Designing a minibinder against a bacterial iron-only hydrogenase system regulator

The target was a bacterial iron-only hydrogenase system regulator, or possibly one domain of it. Its site was the edge and adjoining face of a beta sheet, where a 94-residue minibinder laid its third strand and second helix.

Target sequence: MKHSTIMAILIDQRTDAAPEVQKVLTDNGCLISTRLGMHESSSCAEEGMIILDLVGSQAEVAELQEALTEIEGVKVKSMELDFE

Starting binder: GVETKIRTIKYKGKIFEVLLIFEELPEEERKKKIPELDLPYDKGEMDEVFKTDDEWLEFIAYLLRELKPDVKEYTGKGYKVRAPLYYIGDEKKN

Modelled complex:
């Protein structure tokens, strides 16, 4: 049975966090099943929120979350979901 | 080229539409390996439908699962994927 976690990453656009976030995601690419960039249709801002569909153990997901949370200007929330 | 598909999404008695837009990437950019999706939406519209962040994230997780096969297929073919999301209304009752 495949384990799945949804992770939401909020990036404060006033910081230079985006390159660091991208590097962490690249380094952990094998955990990422799908990446979603979300923005309001009326906004010219690029992604202010990144949603990841992750595959991996709880330990692997926790390590990724710790790495992202260490970046100044980044907030992370995750949720484990099952669909019938 | 550009390809499009419309997906009707039913979730907890509500109807949404997603307009999948697949744009072929130049050959030099086709080495992306992570399935990736850009999802524009109207925040005011979605705030009327989802009252908490948890409800919104649960829906987004459901939506990603519904769209994943198309996203994987077209990303594997060297396409960029956008999917504007629209709330259509509640399921009709008669």
């Amino acid at each position: 049975m495949k384990h799945s976690t949804i992770m939401a990453i909020l990036i404060d656009q006033r910081t230079d966090a985006a390159p660091e976030v991208q590097k962490v995601l690249t380094d952990n690419g094998c955990l990422i099943s799908t990446r979603l960039g979300m923005h309001e249709s009326s906004s010219c801002a690029e992604e202010g929120m990144i949603i990841l569909d992750l595959v991996g153990s709880q330990a692997e997901v926790a390590e990724l979350q710790e790495a992202l949370t260490e970046i100044e200007g980044v907030k992370v929330k995750s949720m484990e979901l099952d669909f019938e | 080229g550009v390809e499009t598909k419309i997906r009707t999404i039913k979730y907890k008695g509500k109807i949404f539409e997603v307009l999948l837009i697949f744009e072929e990437l130049p050959e030099e950019e086709r080495k992306k390996k992570i399935p990736e999706l850009d999802l524009p939406y109207d925040k005011g519209e979605m705030d009327e439908v989802f009252k908490t962040d948890d409800e919104w994230l649960e829906f987004i997780a459901y939506l990603l699962r519904e769209l994943k096969p198309d996203v994987k297929e077209y990303t594997g073919k060297g396409y960029k994927v956008r999917a504007p999301l629209y709330y259509i209304g509640d399921e009709k009752k008669n």

Every structure here was modelled, and every effect on binding was calculated rather than measured in an experiment. Each round applied substitutions to the running best, initially the starting binder, and was compared with it.

Round 1 combined D54S, I60V, K68Y and K72L, all in the second helix, and computed binding went down. The variant could not be placed reliably. Binder Asp54 and Lys68 had formed salt bridges with target Lys77 and Asp53, Ile60 had rested on target Met38 and Ile51, and Lys72 had no regular partner. Losing the charge pairs may have hurt, but no substitution was isolated.

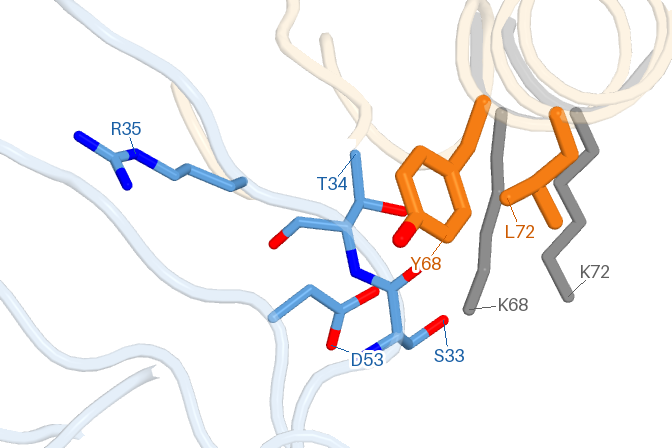
K68Y and K72L laid onto the earlier pose near target Ser33 and Asp53, with old side chains gray, new ones orange and target residues blue. In every panel, a dashed line is a polar contact in that particular model; a bond that most other predictions lack is treated as absent in the text.

With D38N and L57V in round 2, computed binding went down. On the strand, binder Asp38 had hydrogen bonded to target His39, which Asn38 only grazed. In the helix, Val57 reached target Ala8 and Met49 as well as Leu57's partner Met79, while binder Tyr62 left target Phe83. The wider reach evidently did not make up for the other changes.

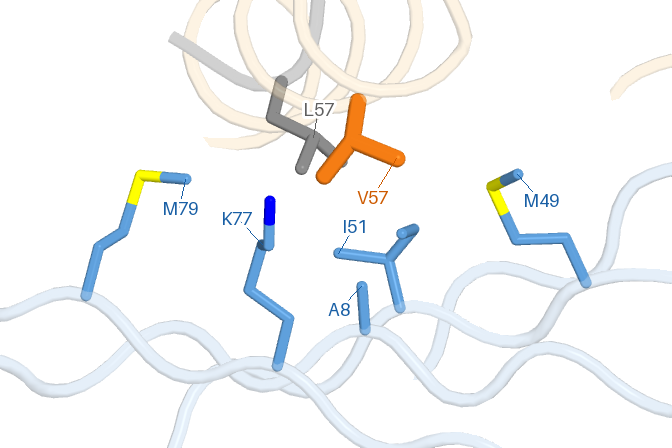
L57V near target Ala8, Met49 and Met79.

Round 3 tried Y62L and R65K in the helix, and computed binding stayed about level. Leu62 gave up the tyrosine's contact with target Phe83, while Lys65 leaned on that ring as the arginine had. The Tyr62 contact therefore looked dispensable here.

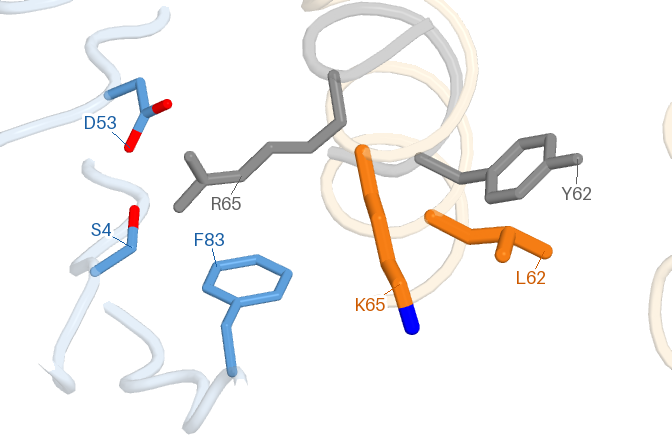
R65K and Y62L near target Ser4, Asp53 and Phe83.

Round 4 paired L57F with R65K, leaving computed binding essentially unchanged. Binder Phe57 spread beyond target Met79 to Ala8, Met49 and Lys77, and Lys65 added a hydrogen bond to target Ser4 and a salt bridge to target Asp53. An aromatic ring seemed to fit at 57, though the contacts do not explain why nothing was gained.

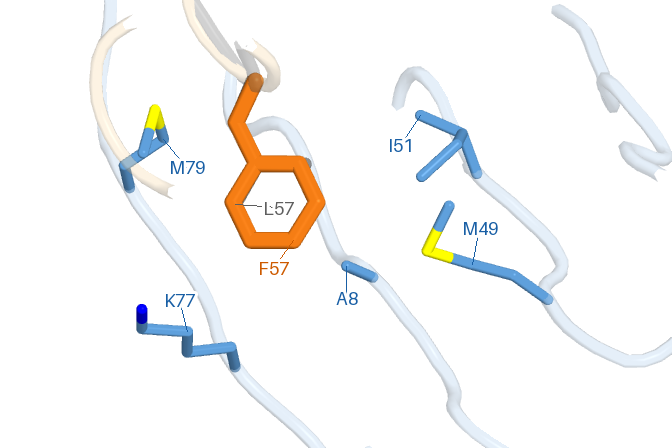
L57F near target Ala8, Met49, Lys77 and Met79.

After L37E and K68R in round 5, computed binding went down, and no dependable pose emerged. Binder Leu37 had paired its backbone with target Arg35 and Gly37 and lain against Leu36. Arginine preserved the charge Lys68 had offered target Asp53, so the likelier culprit was a carboxylate beside the target's leucine.

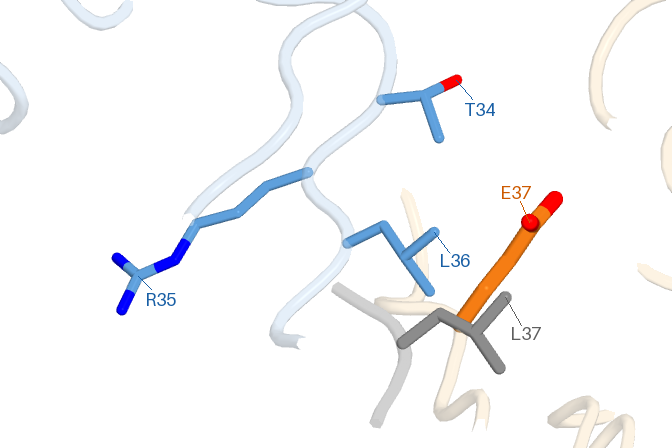
L37E near target Thr34, Arg35 and Leu36.

Round 6 brought I34K, E36Y, L39R and L57D, and computed binding went down sharply. The pose was uncertain. Binder Ile34, in the loop before the strand, had touched target Gly29 and Ile32, while Glu36, Leu39 and Leu57 had met target Arg35, Leu36 and Met79 respectively. Replacing greasy side chains with charges probably imposed a heavy cost for shedding water.

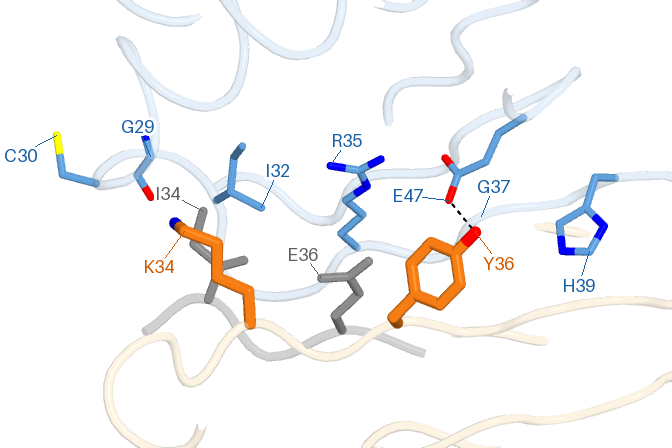
E36Y and I34K near target Gly29, Ile32 and Arg35.

The helix substitutions E58S and K72E in round 7 made little difference to computed binding. Binder Glu58 had only brushed target Leu81 and Phe83, Ser58 brushed Met79, and neither residue at 72 found a steady partner. Both positions appeared peripheral in this design.

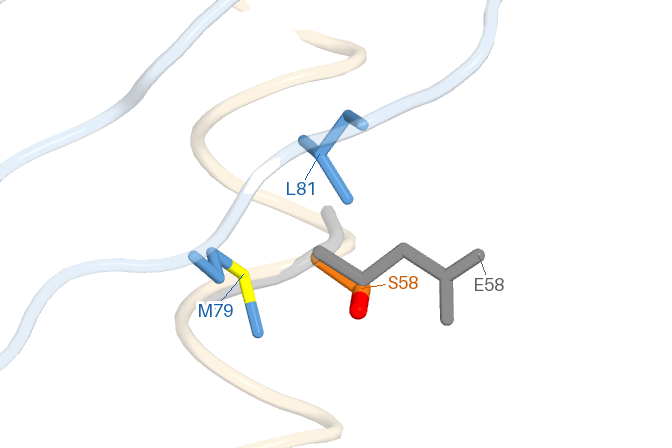
E58S near target Met79 and Leu81.

Round 8 introduced E36G and K43G, and computed binding held steady. The glycines, in the strand and first helix, largely gave up contacts with target Arg35 and Glu40. Binder Asp38 also lost its hydrogen bond to target His39, but Leu39 gained a backbone bond to that histidine and a contact with Met38, which may have compensated.

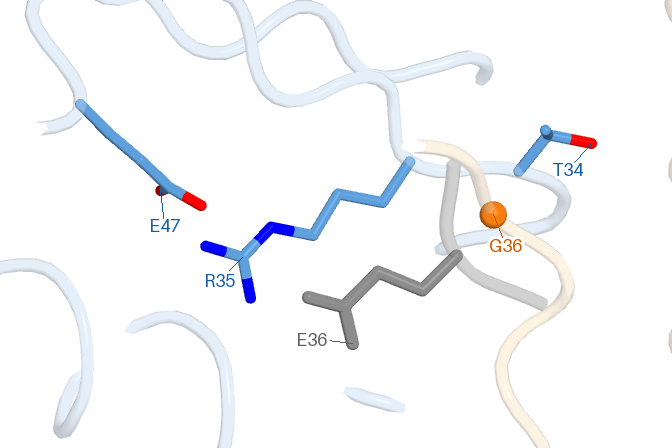
E36G near target Thr34, Arg35 and Glu47.

Round 9 made P40Y and A61G, and computed binding went up. Binder Tyr40 lay against target His39 as the proline had, while Gly61 only skimmed Ile6 and Phe83, the alanine's former partners. Binder Leu39 gained a backbone hydrogen bond to target His39 and contact with Met38. Removing proline may have eased strand pairing, or glycine may have let the helix settle. Both were carried forward in the new running best.

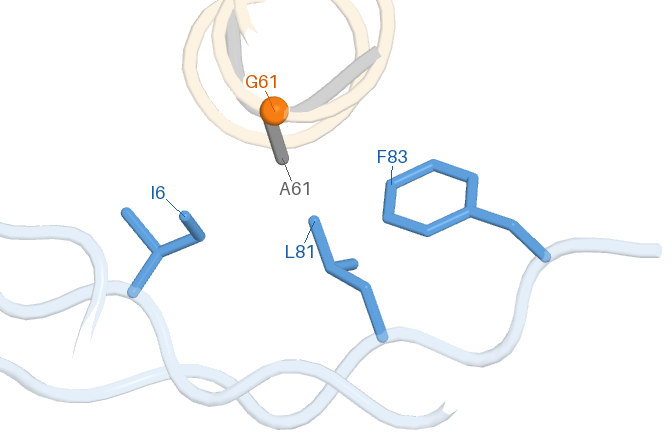
A61G near target Ile6, Leu81 and Phe83.

With L37N, Y40S, L57D and G61R in round 10, computed binding went down steeply. The model found no trustworthy placement. The substitutions removed leucines that had met target Leu36 and Met79, took the ring off target His39, and put a long charged side chain near target Ile6. So much polarity probably suited this oily surface poorly.

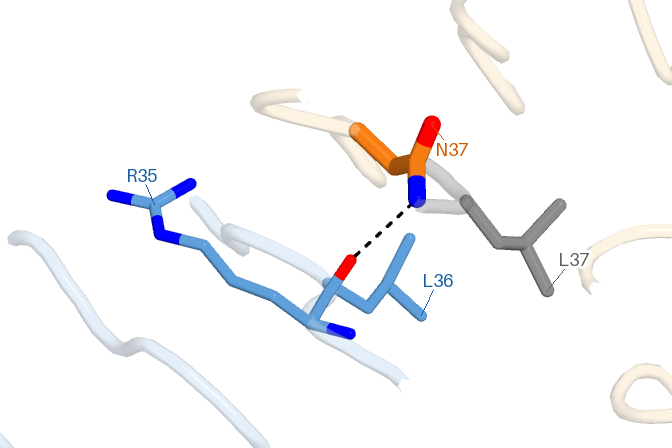
L37N near target Arg35 and Leu36.

Round 11 tested D38N and G61F, and computed binding went down a long way. Binder Asn38 kept the hydrogen bond to target His39. Phe61 pressed on target Ile6, Ile51 and Met79, but binder Leu39 lost target Leu36, and Asp54 and Leu57 lost packing too. The ring may have propped the helix away, although D38N, also present in round 2, could share the blame.

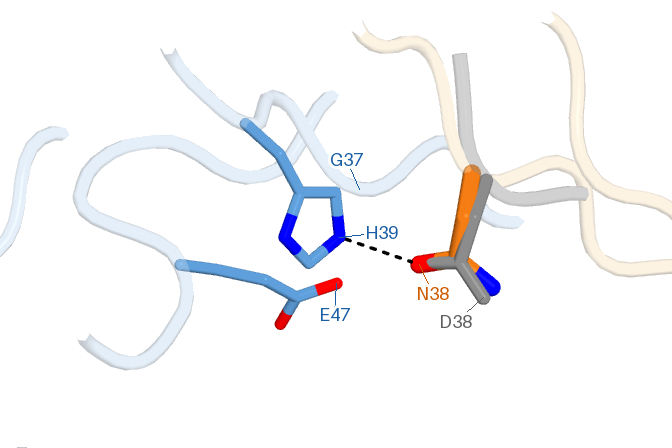
D38N near target Gly37, His39 and Glu47.

T8I and E36Q in round 12 left computed binding about where it was. Binder position 8, in the first strand, had no lasting target contact either way. Gln36 still lay along target Arg35 without the salt bridge Glu36 had made in the running best, suggesting that charge pair was worth little.

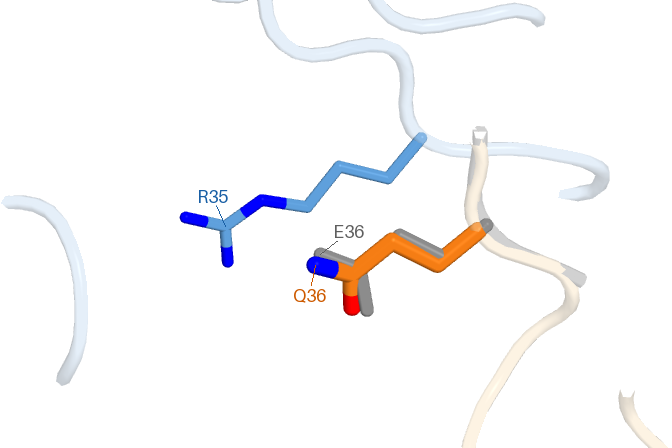
E36Q beside target Arg35.

Round 13 combined P35F, E36F, I60V and Y62N, and computed binding went down heavily. Binder Phe35 added a backbone bond to target Ser33 and contact with Thr34, but Phe36 scarcely reached Arg35. In the helix, Val60 kept target Met38 while losing Ile51, and Asn62 lost Phe83. Since rounds 3 and 8 had tolerated similar losses at 62 and 36, the shortened side chain at 60 was a reasonable suspect.

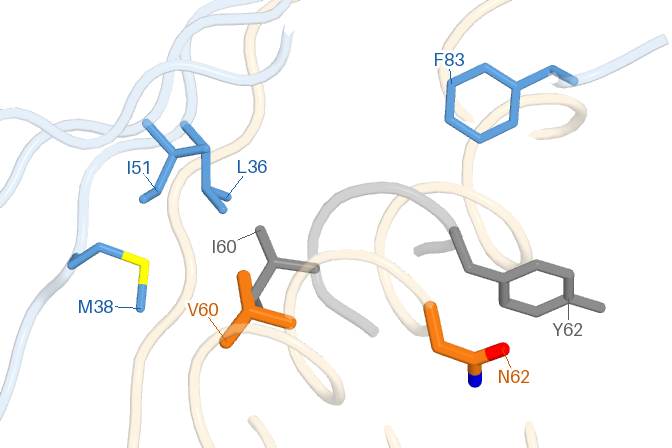
I60V and Y62N near target Met38, Ile51 and Phe83.

In round 14, D53E and L63V in the helix produced no real change in computed binding. The longer binder Glu53 reached a salt bridge with target Lys77 that aspartate had not made, while position 63 stayed out of contact. Water may have competed too well for that charge pair to add much.

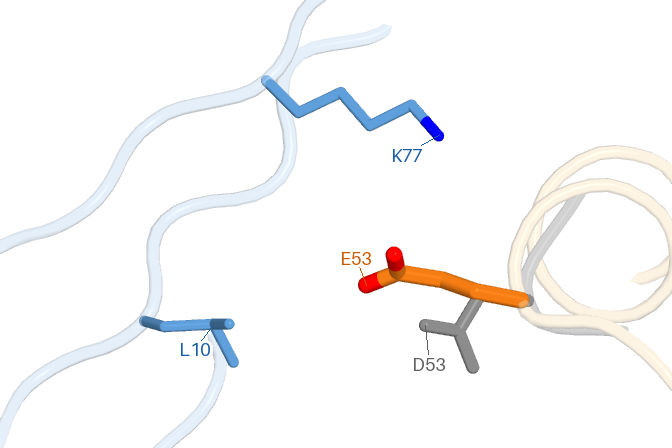
D53E near target Leu10 and Lys77.

Round 15 applied E36Q, D53E, R65I and D70I, and computed binding went up. Gln36 stayed on target Arg35, and neither Glu53 nor Ile70, both in the helix, made a steady contact. Where Arg65 had touched target Phe83, Ile65 also reached Lys2 and Ser4. A compact hydrophobe beside that ring was the most plausible source of the gain, though it was never isolated. All four entered the running best.

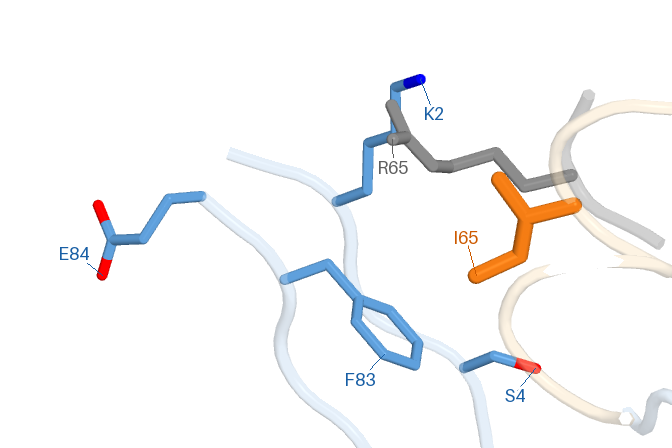
R65I near target Lys2, Ser4 and Phe83.

Y11H and L57I followed in round 16, and computed binding went up. In the binder's first strand, His11 lost the tyrosine's faint touch on target Phe83. Ile57 kept target Ala8 and Met79 and traded Lys77 for Met49. Binder Ile60 gained target Leu36, and Tyr62 moved from Phe83 to Leu81, hydrogen bonding to the backbone of target Asp82. The helix seemed better seated, and both substitutions joined the running best.

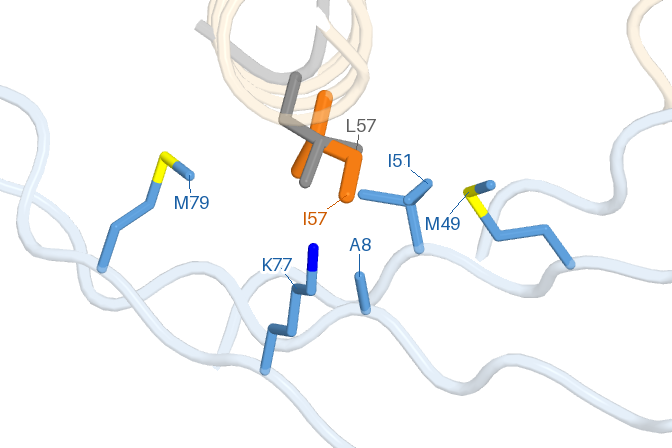
L57I near target Ala8, Met49 and Met79.

Round 17 tried I34Y, L39K, I60A and I65F, and computed binding went down markedly. No convincing pose was found. Binder Ile34 had touched target Ile32, Leu39 and Ile60 had shared target Leu36, and Ile65 had sat among Ser4, Ile6, Leu81 and Phe83. A buried lysine, a cavity at 60 or crowding by the new rings could each have contributed.

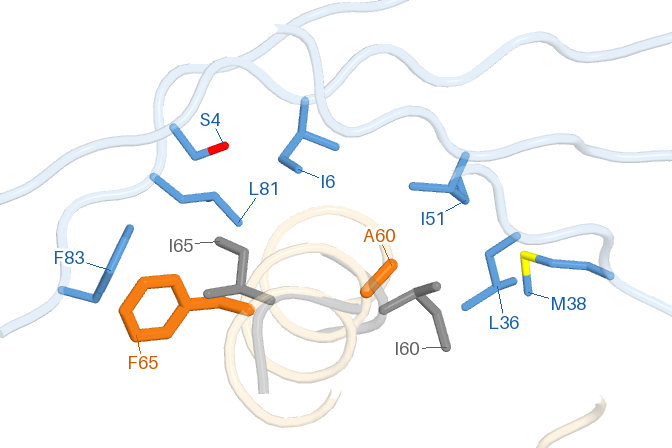
I65F and I60A laid onto the earlier pose near target Ile6, Leu36, Ile51 and Phe83.

Round 18 swapped acids with D38E and E58D, and computed binding went down substantially. Binder Glu38 still hydrogen bonded to target His39, but no longer packed against it and came close to target Glu47, where like charges would repel. Asp58 nearly lost the hold Glu58 now had on target Met79, and binder Ile57 and Tyr62 lost contacts too. Side-chain length apparently mattered at one position or both.

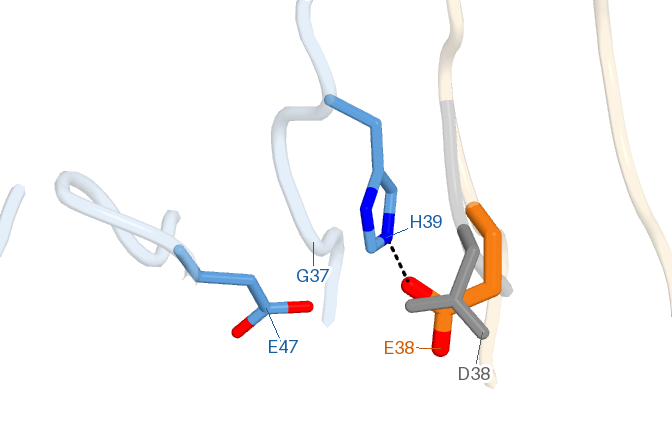
D38E near target Gly37, His39 and Glu47.

With P35A and E53D in round 19, computed binding went down. Ala35, in the binder's loop, kept the backbone bond to target Arg35 but lost the proline's contact with Thr34. Binder Asp53 fell short of the salt bridge Glu53 had been making with target Lys77, and Ile65 left target Leu81. Given round 14, losing the proline's packing and rigidity may have mattered more than the shorter acid.

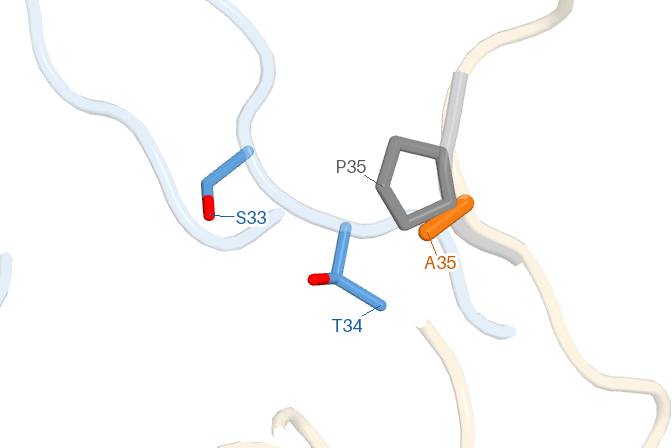
P35A near target Ser33 and Thr34.

The overall best was the design from round 16, carrying Y11H, E36Q, P40Y, D53E, L57I, A61G, R65I and D70I. Its modelled interface was confident, and its computed binding was far above that of the starting binder.

Final binder: GVETKIRTIKHKGKIFEVLLIFEELPEEERKKKIPQLDLYYDKGEMDEVFKTEDEWIEFIGYLLIELKPIVKEYTGKGYKVRAPLYYIGDEKKN

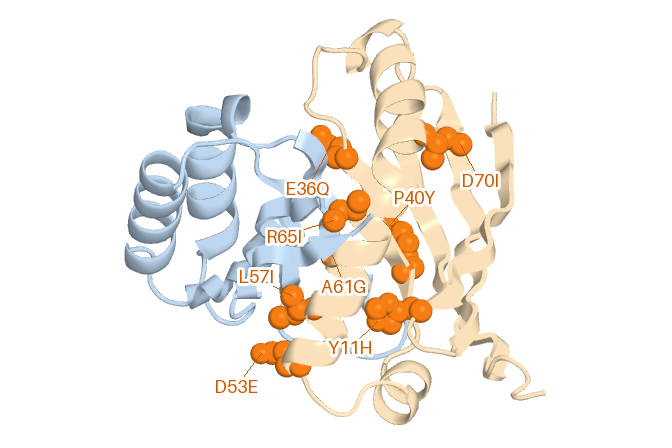
The whole final complex, with the target pale blue, the binder pale orange and side chains that differ from the start as orange spheres.

Against this target, the predictions favored a binder strand running through positions 35 to 41, paired by backbone hydrogen bonds with target Arg35, Gly37, His39 and Ser41. They favored proline leading into it at 35, leucines at 37 and 39 against target Leu36, and Asp38 and Tyr40 beside target His39. Position 36 tolerated glutamate, glutamine or glycine.

On the sheet face, the predictions favored hydrophobic side chains of moderate size: Ile57 on target Ala8, Met49 and Met79, Ile60 on Leu36, Met38 and Ile51, and Ile65 by Ile6, Leu81 and Phe83, with a tiny residue at 61. Binder Tyr41, Trp56 and Leu64 also carried the interface but were never varied. At the rim, binder acids at 53 and 54 met target Lys77, and Lys68 met target Asp53.

The predictions argued against polar or charged residues at 37, 39 and 57, anything smaller than isoleucine at 60, bulk at 61, and replacing Asp38. Because substitutions always came in groups, these remain inferences about individual positions.